Nanobody variants against a Sphingomonas BLUF domain-containing protein

Target sequence, which may cover just one domain of the protein: MQIIIYISRAKQNFTSGDLADLRDLADARNRSEDITGLLLSDGTRFIQALEGDAAAVQTVMDRIAKDPRHNNISYFRPITTNYRQFGKWTTEYLDERDLCEGRGFFDCVMRHVADVECDSIKAAFIGFAALSLSR

Starting nanobody (VHH) sequence: QVQLVETGGGLVQPGGSLRLSCTASGFTFSEFGMHWVRQAPGKGLEWLSGINGGGSETFYADSVKGRFTISRDNAKNTLYLQMNSLQPDDTAVYFCAKITDLEVKYIETYWGQGTQVTVSS

Modelled complex:
Amino acid sequence: MQIIIYISRAKQNFTSGDLADLRDLADARNRSEDITGLLLSDGTRFIQALEGDAAAVQTVMDRIAKDPRHNNISYFRPITTNYRQFGKWTTEYLDERDLCEGRGFFDCVMRHVADVECDSIKAAFIGFAALSLSR
Amino acid sequence: QVQLVETGGGLVQPGGSLRLSCTASGFTFSEFGMHWVRQAPGKGLEWLSGINGGGSETFYADSVKGRFTISRDNAKNTLYLQMNSLQPDDTAVYFCAKITDLEVKYIETYWGQGTQVTVSS
């Protein structure tokens, strides 16, 4: 399995409703290409992990890189695994009050990768959660 | 070159305390948030705590909230983790971590070599 992970900056005024629309389109595409993974947004940034066949993942990533809903794309080192790390495709908008029942933002993000065995994937999501602390 | 060196681990009895230190070099320490993570034998990485560059905001995983305290001394380029009420489940290698600037095309995260904490009666 090939895994591509990136972080990007969402366009101004990106909302949970905008992510729901994106989720519907992505779910259909990812099922047809047998791609699993995770897309999280806090309205300011995206983190996305794409997992599947190397050619399919790269084709999907090439489309994502051209998507006008985000810019300033930063990639983690590509990952190859012997077996699938994600069981399904998941898309979530991170609202601290709604998503994690009052839990801290880090706990919210880390719950989405709790069952992932690959430490490199977990480290990437730690990095995403840390963005609120880079200031 | 970025370097992170953890110290202060060791053997401690249940209910005991330890203070871990992480000395940083190769970057402007005060400009970056820092984190503690651990890895128990045969387990995956677990994020524990984070602190912003200025030290004014701290965050904790539920598993350590109330027992662990993150702090930093920017004049000494040093990150700390005060661990109280330690239990056998806290046995792990503890790492400090620095997150790169996200305005670059390729992201790298930096980790120290870790320090072993063993909680055993």
């Amino acid at each position: 399995m090939q895994i591509i992970i990136y972080i990007s900056r969402a366009k101004q005024n990106f909302t949970s409703g905008d992510l729901a629309d994106l989720r519907d389109l992505a779910d259909a595409r990812n099922r047809s290409e047998d791609i699993t993974g995770l897309l999280l947004s806090d309205g300011t940034r995206f983190i996305q992990a794409l997992e599947g066949d190397a050619a399919a993942v790269q084709t999907v990533m090439d489309r994502i890189a051209k998507d006008p809903r985000h810019n300033n794309i930063s990639y983690f080192r590509p990952i190859t695994t012997n077996y699938r790390q994600f069981g399904k495709w998941t898309t979530e908008y991170l609202d601290e009050r709604d998503l994690c029942e009052g839990r801290g933002f880090f706990d919210c993000v880390m719950r989405h990768v709790a069952d992932v065995e690959c430490d490199s994937i977990k480290a990437a999501f730690i990095g995403f959660a840390a963005l609120s602390l880079s200031r | 070159q970025v370097q992170l060196v953890e110290t202060g681990g060791g053997l401690v009895q249940p209910g005991g305390s330890l203070r871990l230190s992480c000395t940083a070099s190769g970057f402007t320490f005060s400009e970056f948030g820092m984190h503690w993570v651990r890895q128990a034998p045969g387990k995956g990485l677990e994020w524990l705590s984070g602190i912003n560059g200025g030290g004014s905001e701290t965050f904790y995983a539920d598993s350590v909230k109330g027992r662990f305290t993150i702090s930093r001394d920017n004049a000494k380029n040093t990150l700390y983790l005060q661990m109280n009420s330690l239990q056998p489940d806290d046995t792990a290698v503890y790492f400090c971590a620095k997150i790169t600037d996200l305005e670059v095309k390729y992201i790298e995260t930096y980790w120290g070599q870790g320090t072993q904490v063993t909680v055993s009666s």

The site had two adjoining parts. On a mostly hydrophobic helical surface, target Phe106, Met110, Ala123 and Ile126 met the nanobody's framework, while target Gly127, Ala130 and Leu131 met its third binding loop, CDR3. Next to this surface, CDR3 covered target Ile7, a strand residue, and ran along the target loop from Ser74 to Phe76. Residues were numbered sequentially along each chain, with no antibody scheme applied.

None of these nanobodies was made or assayed; all structures and binding effects were computed predictions. Each trial made one replacement in the incumbent, the best design up to that point.

Trial 1. The replacement p.Tyr106Ser removed a CDR3 aromatic ring that had rested against target Tyr75, leaving a short polar side chain. Predicted affinity decreased, and the starting design remained the incumbent. The variant could not be placed reliably on the target, so its contacts were unknown. Serine was probably too small to cover the neighbouring ring as tyrosine had.

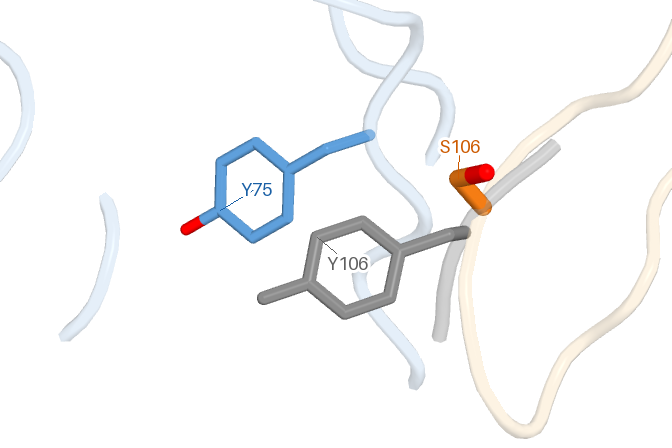
The p.Tyr106Ser variant laid onto the earlier design's pose beside target Tyr75, with the old side chain gray, the new one orange and the target blue. Throughout, dashed lines are the polar contacts of just the one model drawn; only those that persist from model to model count as bonds in the text.

Trial 2. Binder Val104, in CDR3, had hydrogen-bonded through its backbone to target Ser74, and p.Val104Ser made its side chain smaller and polar. This variant scored below the incumbent and was dropped. No dependable bound arrangement emerged. Since serine has the same backbone groups, the cause may have been indirect, with a bulkier hydrophobic residue helping to hold the loop in shape.

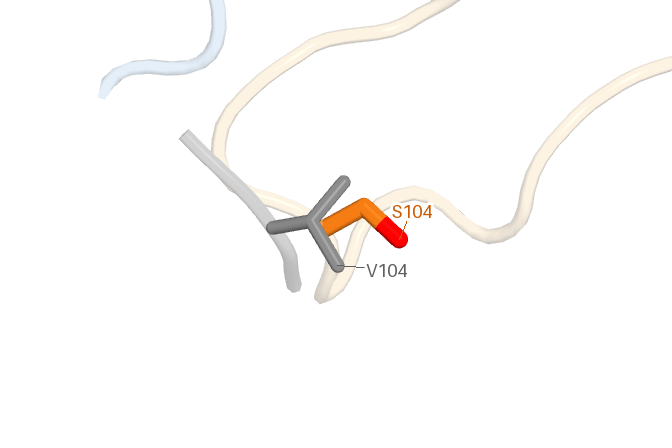
Close-up of p.Val104Ser, with no target residue near enough to be drawn.

Trial 3. With p.Leu102Tyr, a large ring took the place of a CDR3 leucine that had lain against target Ile7 and Leu131 and made a backbone hydrogen bond to target Ser74. Predicted affinity decreased, so leucine stayed. The modelled complex was too uncertain to interpret, but a longer, stiffer side chain with a polar tip may have fitted this aliphatic patch poorly.

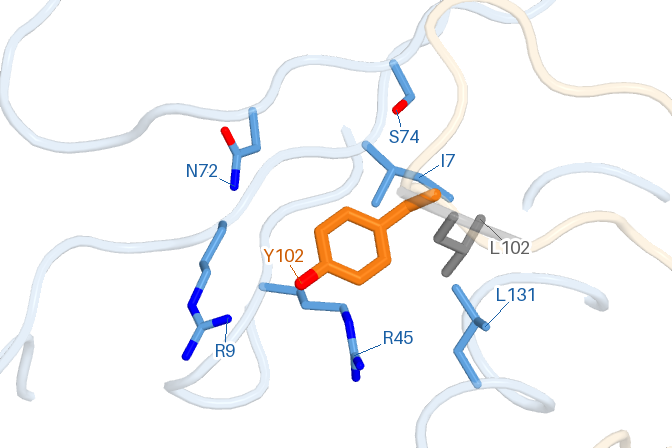
The replacement p.Leu102Tyr among target Ile7, Arg9, Arg45, Asn72, Ser74 and Leu131.

Trial 4. The replacement p.Ile107Val trimmed one carbon from a CDR3 residue that had touched target Ile7, Ser74, Tyr75 and Phe76, its backbone hydrogen-bonded to that of Tyr75. The variant scored about level with the incumbent and was not adopted. Valine kept the backbone bond and the Phe76 contact but gave up the other packing. Meanwhile, binder Thr109 gained contact with target Ala123 and a hydrogen bond to its backbone, which may have offset the loss.

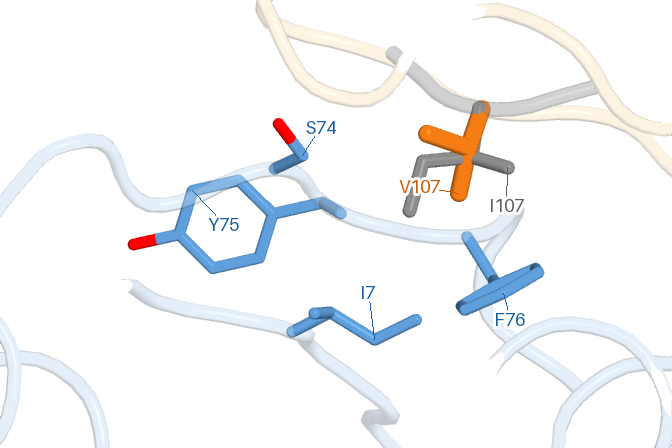
The replacement p.Ile107Val with target Ile7, Ser74, Tyr75 and Phe76.

Trial 5. In CDR3, p.Lys105Ser shortened and neutralized a residue whose main chain had hydrogen-bonded to that of target Tyr75. The result scored below the incumbent, and lysine was retained. The variant's position on the target was uncertain. A main-chain bond does not itself require lysine, so the earlier contacts did not explain the decline, although side-chain length or charge may have mattered.

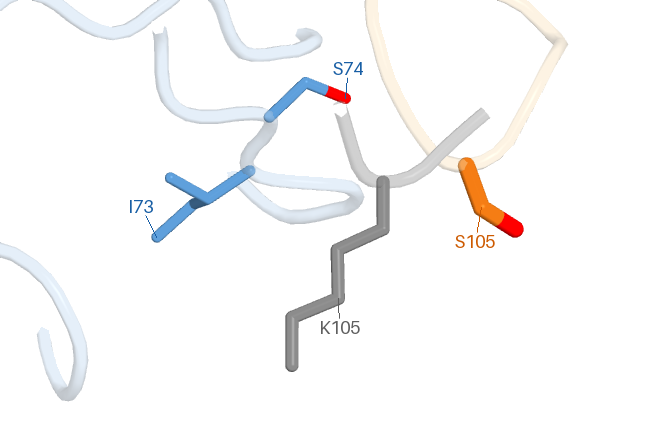
The replacement p.Lys105Ser near target Ile73 and Ser74.

Trial 6. The replacement p.Tyr106Phe took only the hydroxyl from the CDR3 tyrosine lying against target Tyr75. Predicted affinity decreased, leaving the incumbent in place. There was no trustworthy model of the new contacts. An aromatic ring alone was evidently insufficient in this background, but no target hydrogen bond had been seen for the hydroxyl, and the reason remained unclear.

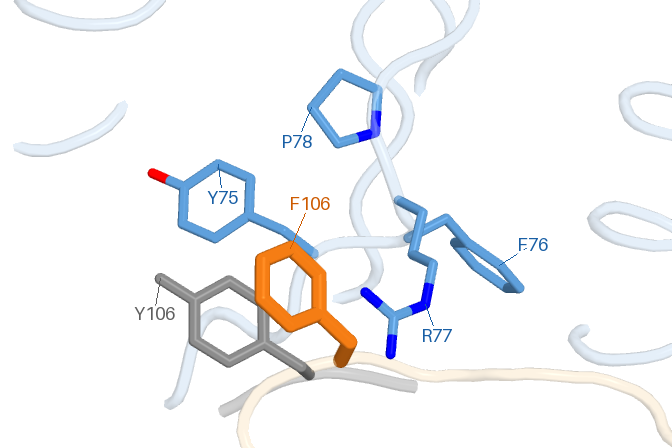
The binder replacement p.Tyr106Phe with target Tyr75, Phe76, Arg77 and Pro78.

Trial 7. Near the start of CDR3, p.Ile99Glu put an acidic side chain where isoleucine had sat against target Gly127 and Ala130. Predicted affinity increased greatly, and this variant became the incumbent. Glu99 reached target Ser134, touching it and hydrogen-bonding to both its side chain and its backbone. Binder Thr109 also met target Phe76, while binder Leu45 lost its backbone bond to target Asp119 and binder Ile107 left target Ile7. This end of the target helix seemed to suit a polar group better than a purely hydrocarbon one.

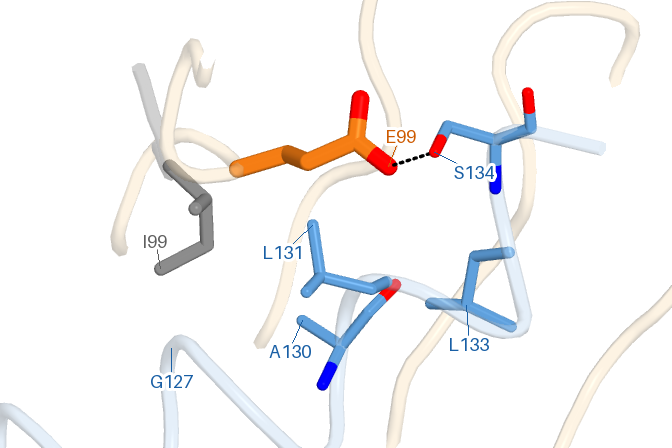
The replacement p.Ile99Glu beside target Gly127, Ala130, Leu131, Leu133 and Ser134.

Trial 8. Binder Glu108 had only grazed target Arg77, and p.Glu108His exchanged this CDR3 acid for an imidazole ring. Predicted affinity was essentially unchanged, and the incumbent stood. Histidine found no lasting partner on the target, though framework Leu45 gained contact with target Ala123. The marginal approach between opposite charges had apparently contributed little in this design.

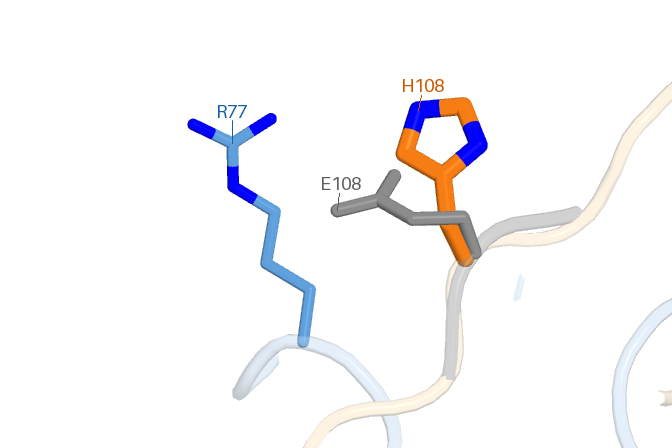
The replacement p.Glu108His with target Arg77.

Trial 9. The replacement p.Lys105Leu introduced a branched hydrophobic residue where the CDR3 lysine had both leaned on target Tyr75 and paired with its backbone. The variant scored far below the incumbent and was set aside. Leucine merely brushed Tyr75, and the backbone bond was gone. Binder Thr109 lost target Phe76, and binder Lys65 came near the similarly charged target Arg103, although binder Ile107 regained target Ile7. Disturbed pairing between CDR3 and the target loop was a likely cause.

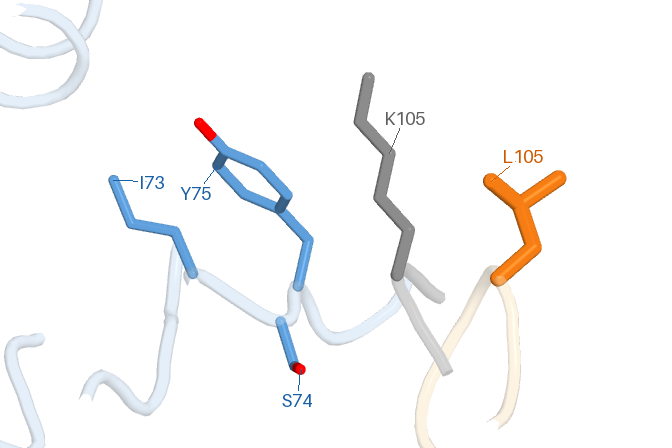
The replacement p.Lys105Leu alongside target Ile73, Ser74 and Tyr75.

Trial 10. With p.Glu99Val, a small aliphatic residue replaced the CDR3 glutamate that had touched and hydrogen-bonded to target Ser134. Predicted affinity decreased sharply, so glutamate was kept. Valine made only a glancing contact with target Gly127, and binder Thr109 parted from target Phe76. Binder Leu45 recovered its backbone bond to target Asp119, and binder Trp47 and Phe59 met target Met110 and Phe106, respectively, but these gains did not compensate. Like isoleucine, valine probably suffered from having no polar group to offer here.

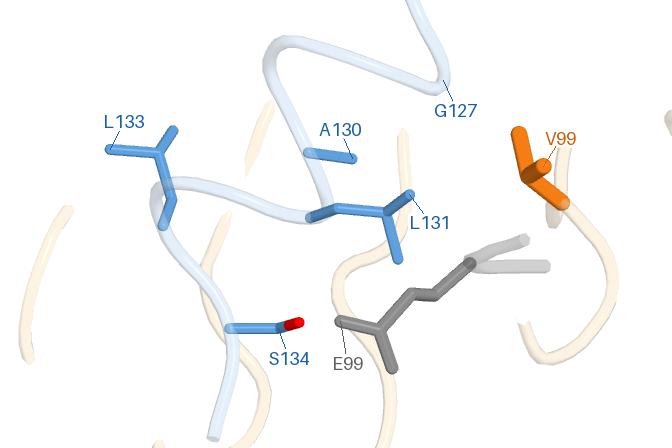
The replacement p.Glu99Val with target Gly127, Ala130, Leu131, Leu133 and Ser134.

Trial 11. The replacement p.Val104Leu enlarged the hydrophobic CDR3 residue whose backbone had bonded to target Ser74. It scored about the same as the incumbent and was not carried forward. Leucine preserved that bond and added no contact. Taken with the serine variant, this suggested that some hydrophobic bulk supported the loop, while additional bulk found nothing on the target to cover.

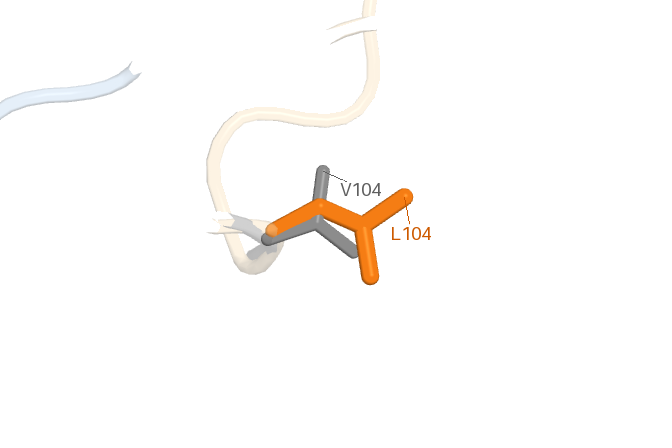
Close-up of p.Val104Leu, where no target residue lay within drawing distance.

Trial 12. Binder Thr100, in CDR3, had rested on target Gly127, and p.Thr100Phe gave it a large aromatic side chain. The variant scored above the incumbent and succeeded it, carrying Glu99 along. Phe100 touched target Ile7, Phe76, Ala124, Gly127 and Leu131, bridging strand, loop and helix. Binder Leu45, Trp47 and Ile107 also gained contacts with target Ile126, Leu133 and Ile7, respectively. The small glycine and alanine on the target helix probably left a hydrophobic hollow that the ring filled more completely than threonine had.

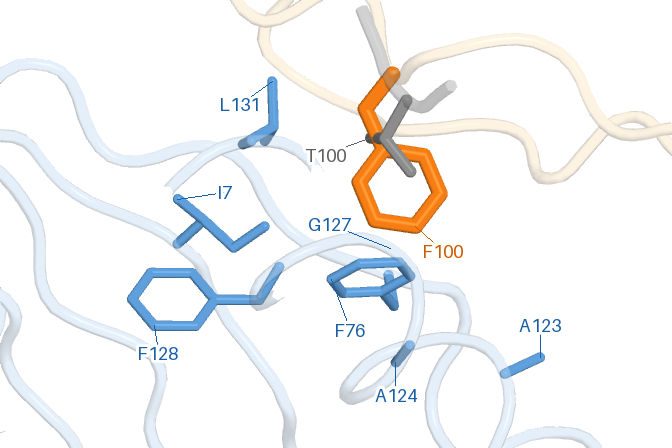
The replacement p.Thr100Phe among target Ile7, Phe76, Ala123, Ala124, Gly127, Phe128 and Leu131.

Trial 13. In p.Tyr106Met, a flexible sulfur-containing chain replaced the CDR3 ring next to target Tyr75. Predicted affinity held roughly steady, and tyrosine stayed. Methionine maintained the Tyr75 contact and also reached target Phe76, so neither a ring nor a hydroxyl appeared essential in this design. Flexibility may have helped, but serine and phenylalanine had been tried before Glu99 and Phe100 were present, which limited the comparison.

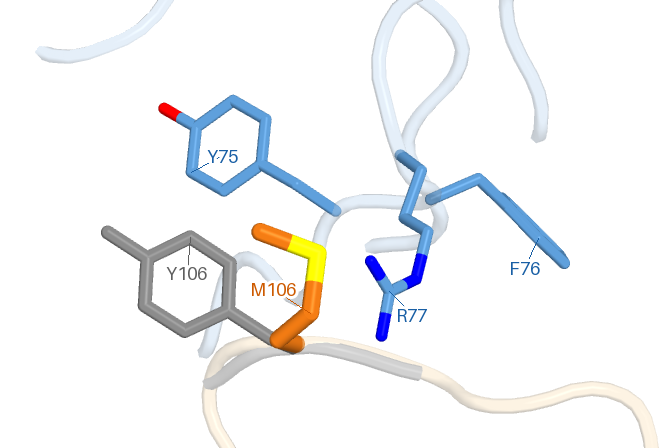
The binder replacement p.Tyr106Met beside target Tyr75, Phe76 and Arg77.

Trial 14. The replacement p.Phe100His put a smaller, polar ring at the CDR3 position that had contacted target Ile7, Phe76, Ala124, Gly127 and Leu131. Predicted affinity decreased, and phenylalanine was retained. Histidine still touched Phe76 and Gly127 and formed a hydrogen bond to the Ala124 backbone, but it lost Ile7 and Leu131. Binder Leu45 also lost target Ile126. The new bond seemingly could not repay the reduced hydrophobic coverage.

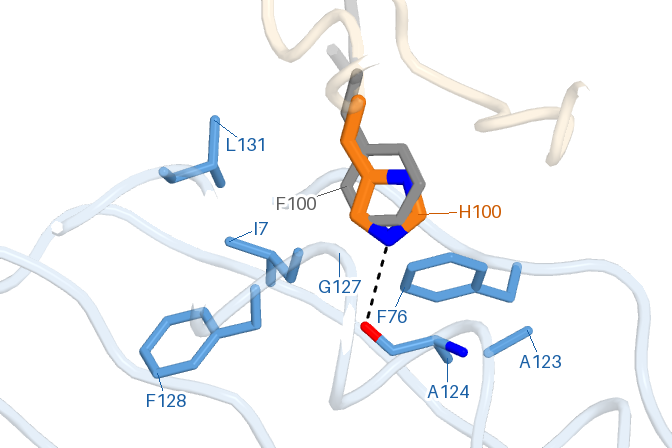
The replacement p.Phe100His with target Ile7, Phe76, Ala123, Ala124, Gly127, Phe128 and Leu131.

Trial 15. Binder Lys105 had lain against target Tyr75 with their backbones bonded, and p.Lys105Arg kept this CDR3 side chain long and positive. The variant scored on a par with the incumbent, which remained. Arginine reproduced both interactions, suggesting that its broader charged tip was accommodated but supplied nothing extra.

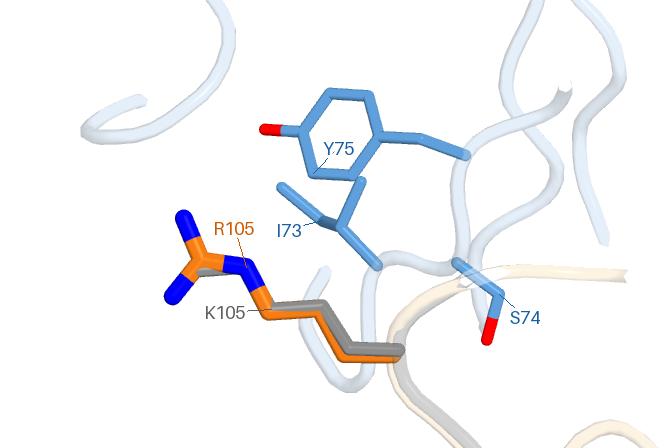
The replacement p.Lys105Arg near target Ile73, Ser74 and Tyr75.

Trial 16. The replacement p.Lys105Glu reversed the charge of the same lysine, the packing and backbone partner of target Tyr75. There was no appreciable change in predicted affinity, and the replacement was not kept. Glutamate held the backbone bond without the packing, so a positive charge appeared unnecessary. Across the variants here, long charged side chains seemed to support the backbone pairing better than serine or leucine, though those had been tried in earlier incumbents.

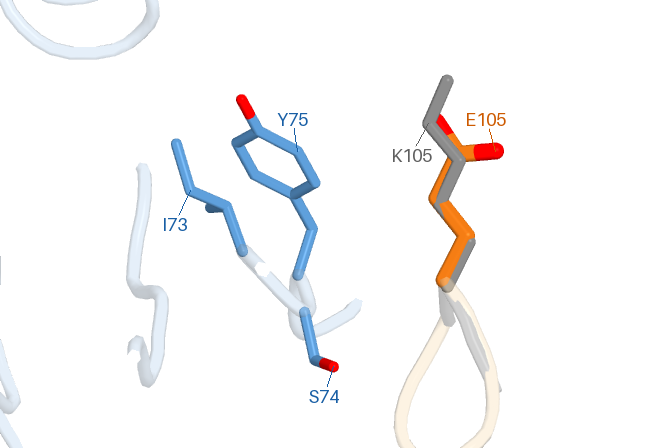
The replacement p.Lys105Glu with target Ile73, Ser74 and Tyr75.

Trial 17. With p.Glu99Thr, a short, neutral, polar residue replaced the CDR3 glutamate, which in this incumbent lay against target Leu131 and no longer bonded to target Ser134. The two designs scored about equally, and glutamate stayed. Threonine touched target Ala130 and Leu133, while binder Trp47 lost target Leu133 and binder Phe100 lost target Ala124 and Leu131. Neither the acid nor the Ser134 bonds therefore seemed indispensable. Threonine's hydroxyl may have distinguished it from the similarly shaped valine, or Phe100 may have made this position less sensitive.

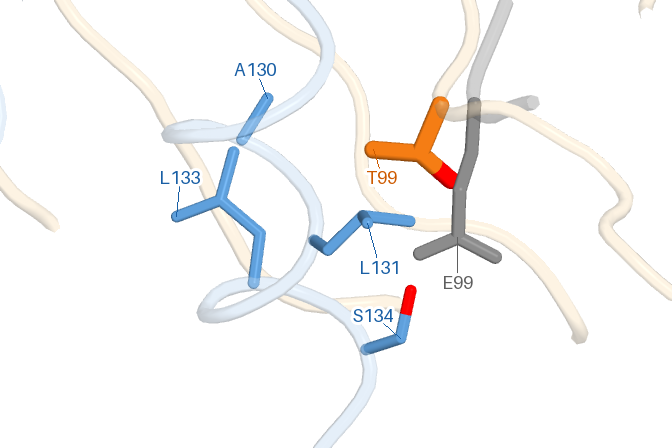
The replacement p.Glu99Thr beside target Ala130, Leu131, Leu133 and Ser134.

The best design overall carried p.Ile99Glu and p.Thr100Phe. It scored far above the starting nanobody, and its interface was predicted with confidence.

Final sequence: QVQLVETGGGLVQPGGSLRLSCTASGFTFSEFGMHWVRQAPGKGLEWLSGINGGGSETFYADSVKGRFTISRDNAKNTLYLQMNSLQPDDTAVYFCAKEFDLEVKYIETYWGQGTQVTVSS

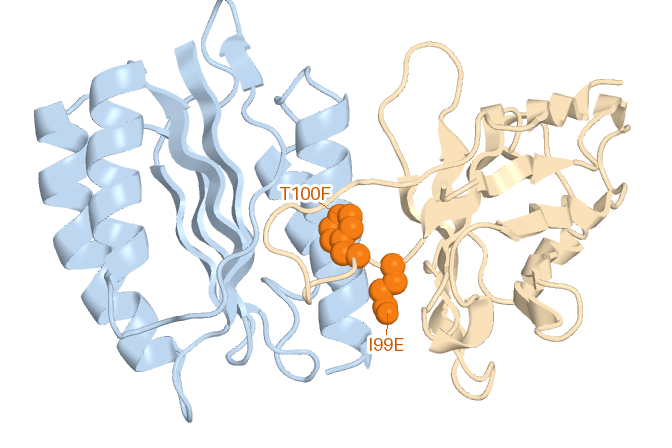
The whole final complex, with the target pale blue, the binder pale orange and the side chains from p.Ile99Glu and p.Thr100Phe as orange spheres.

Against this target, the predictions favored a hydrophobic CDR3 centre over target Ile7, Phe76 and Leu131. Binder position 100 did best with phenylalanine, position 102 preferred leucine to tyrosine, and position 107 accepted isoleucine or valine. Beside this centre, binder position 99 favored a polar residue: glutamate, or equally threonine once Phe100 was present. Binder Val37, Leu45, Trp47, Phe59 and Trp111 covered the adjoining helical surface, but they were never varied, so their preferences remained unknown.

The predictions also favored keeping the backbone bonds from binder positions 104, 105 and 107 to target Ser74 and Tyr75. These went with valine or leucine at 104, a long charged residue of either sign at 105, and tyrosine or methionine at 106. Binder Glu108 formed a salt bridge with target Arg77 in the final model, although replacing it earlier had made little difference. The binder choices to avoid, in the backgrounds tried, were isoleucine or valine at 99, smaller polar residues at 100, tyrosine at 102, serine anywhere from 104 to 106, leucine at 105 and phenylalanine at 106.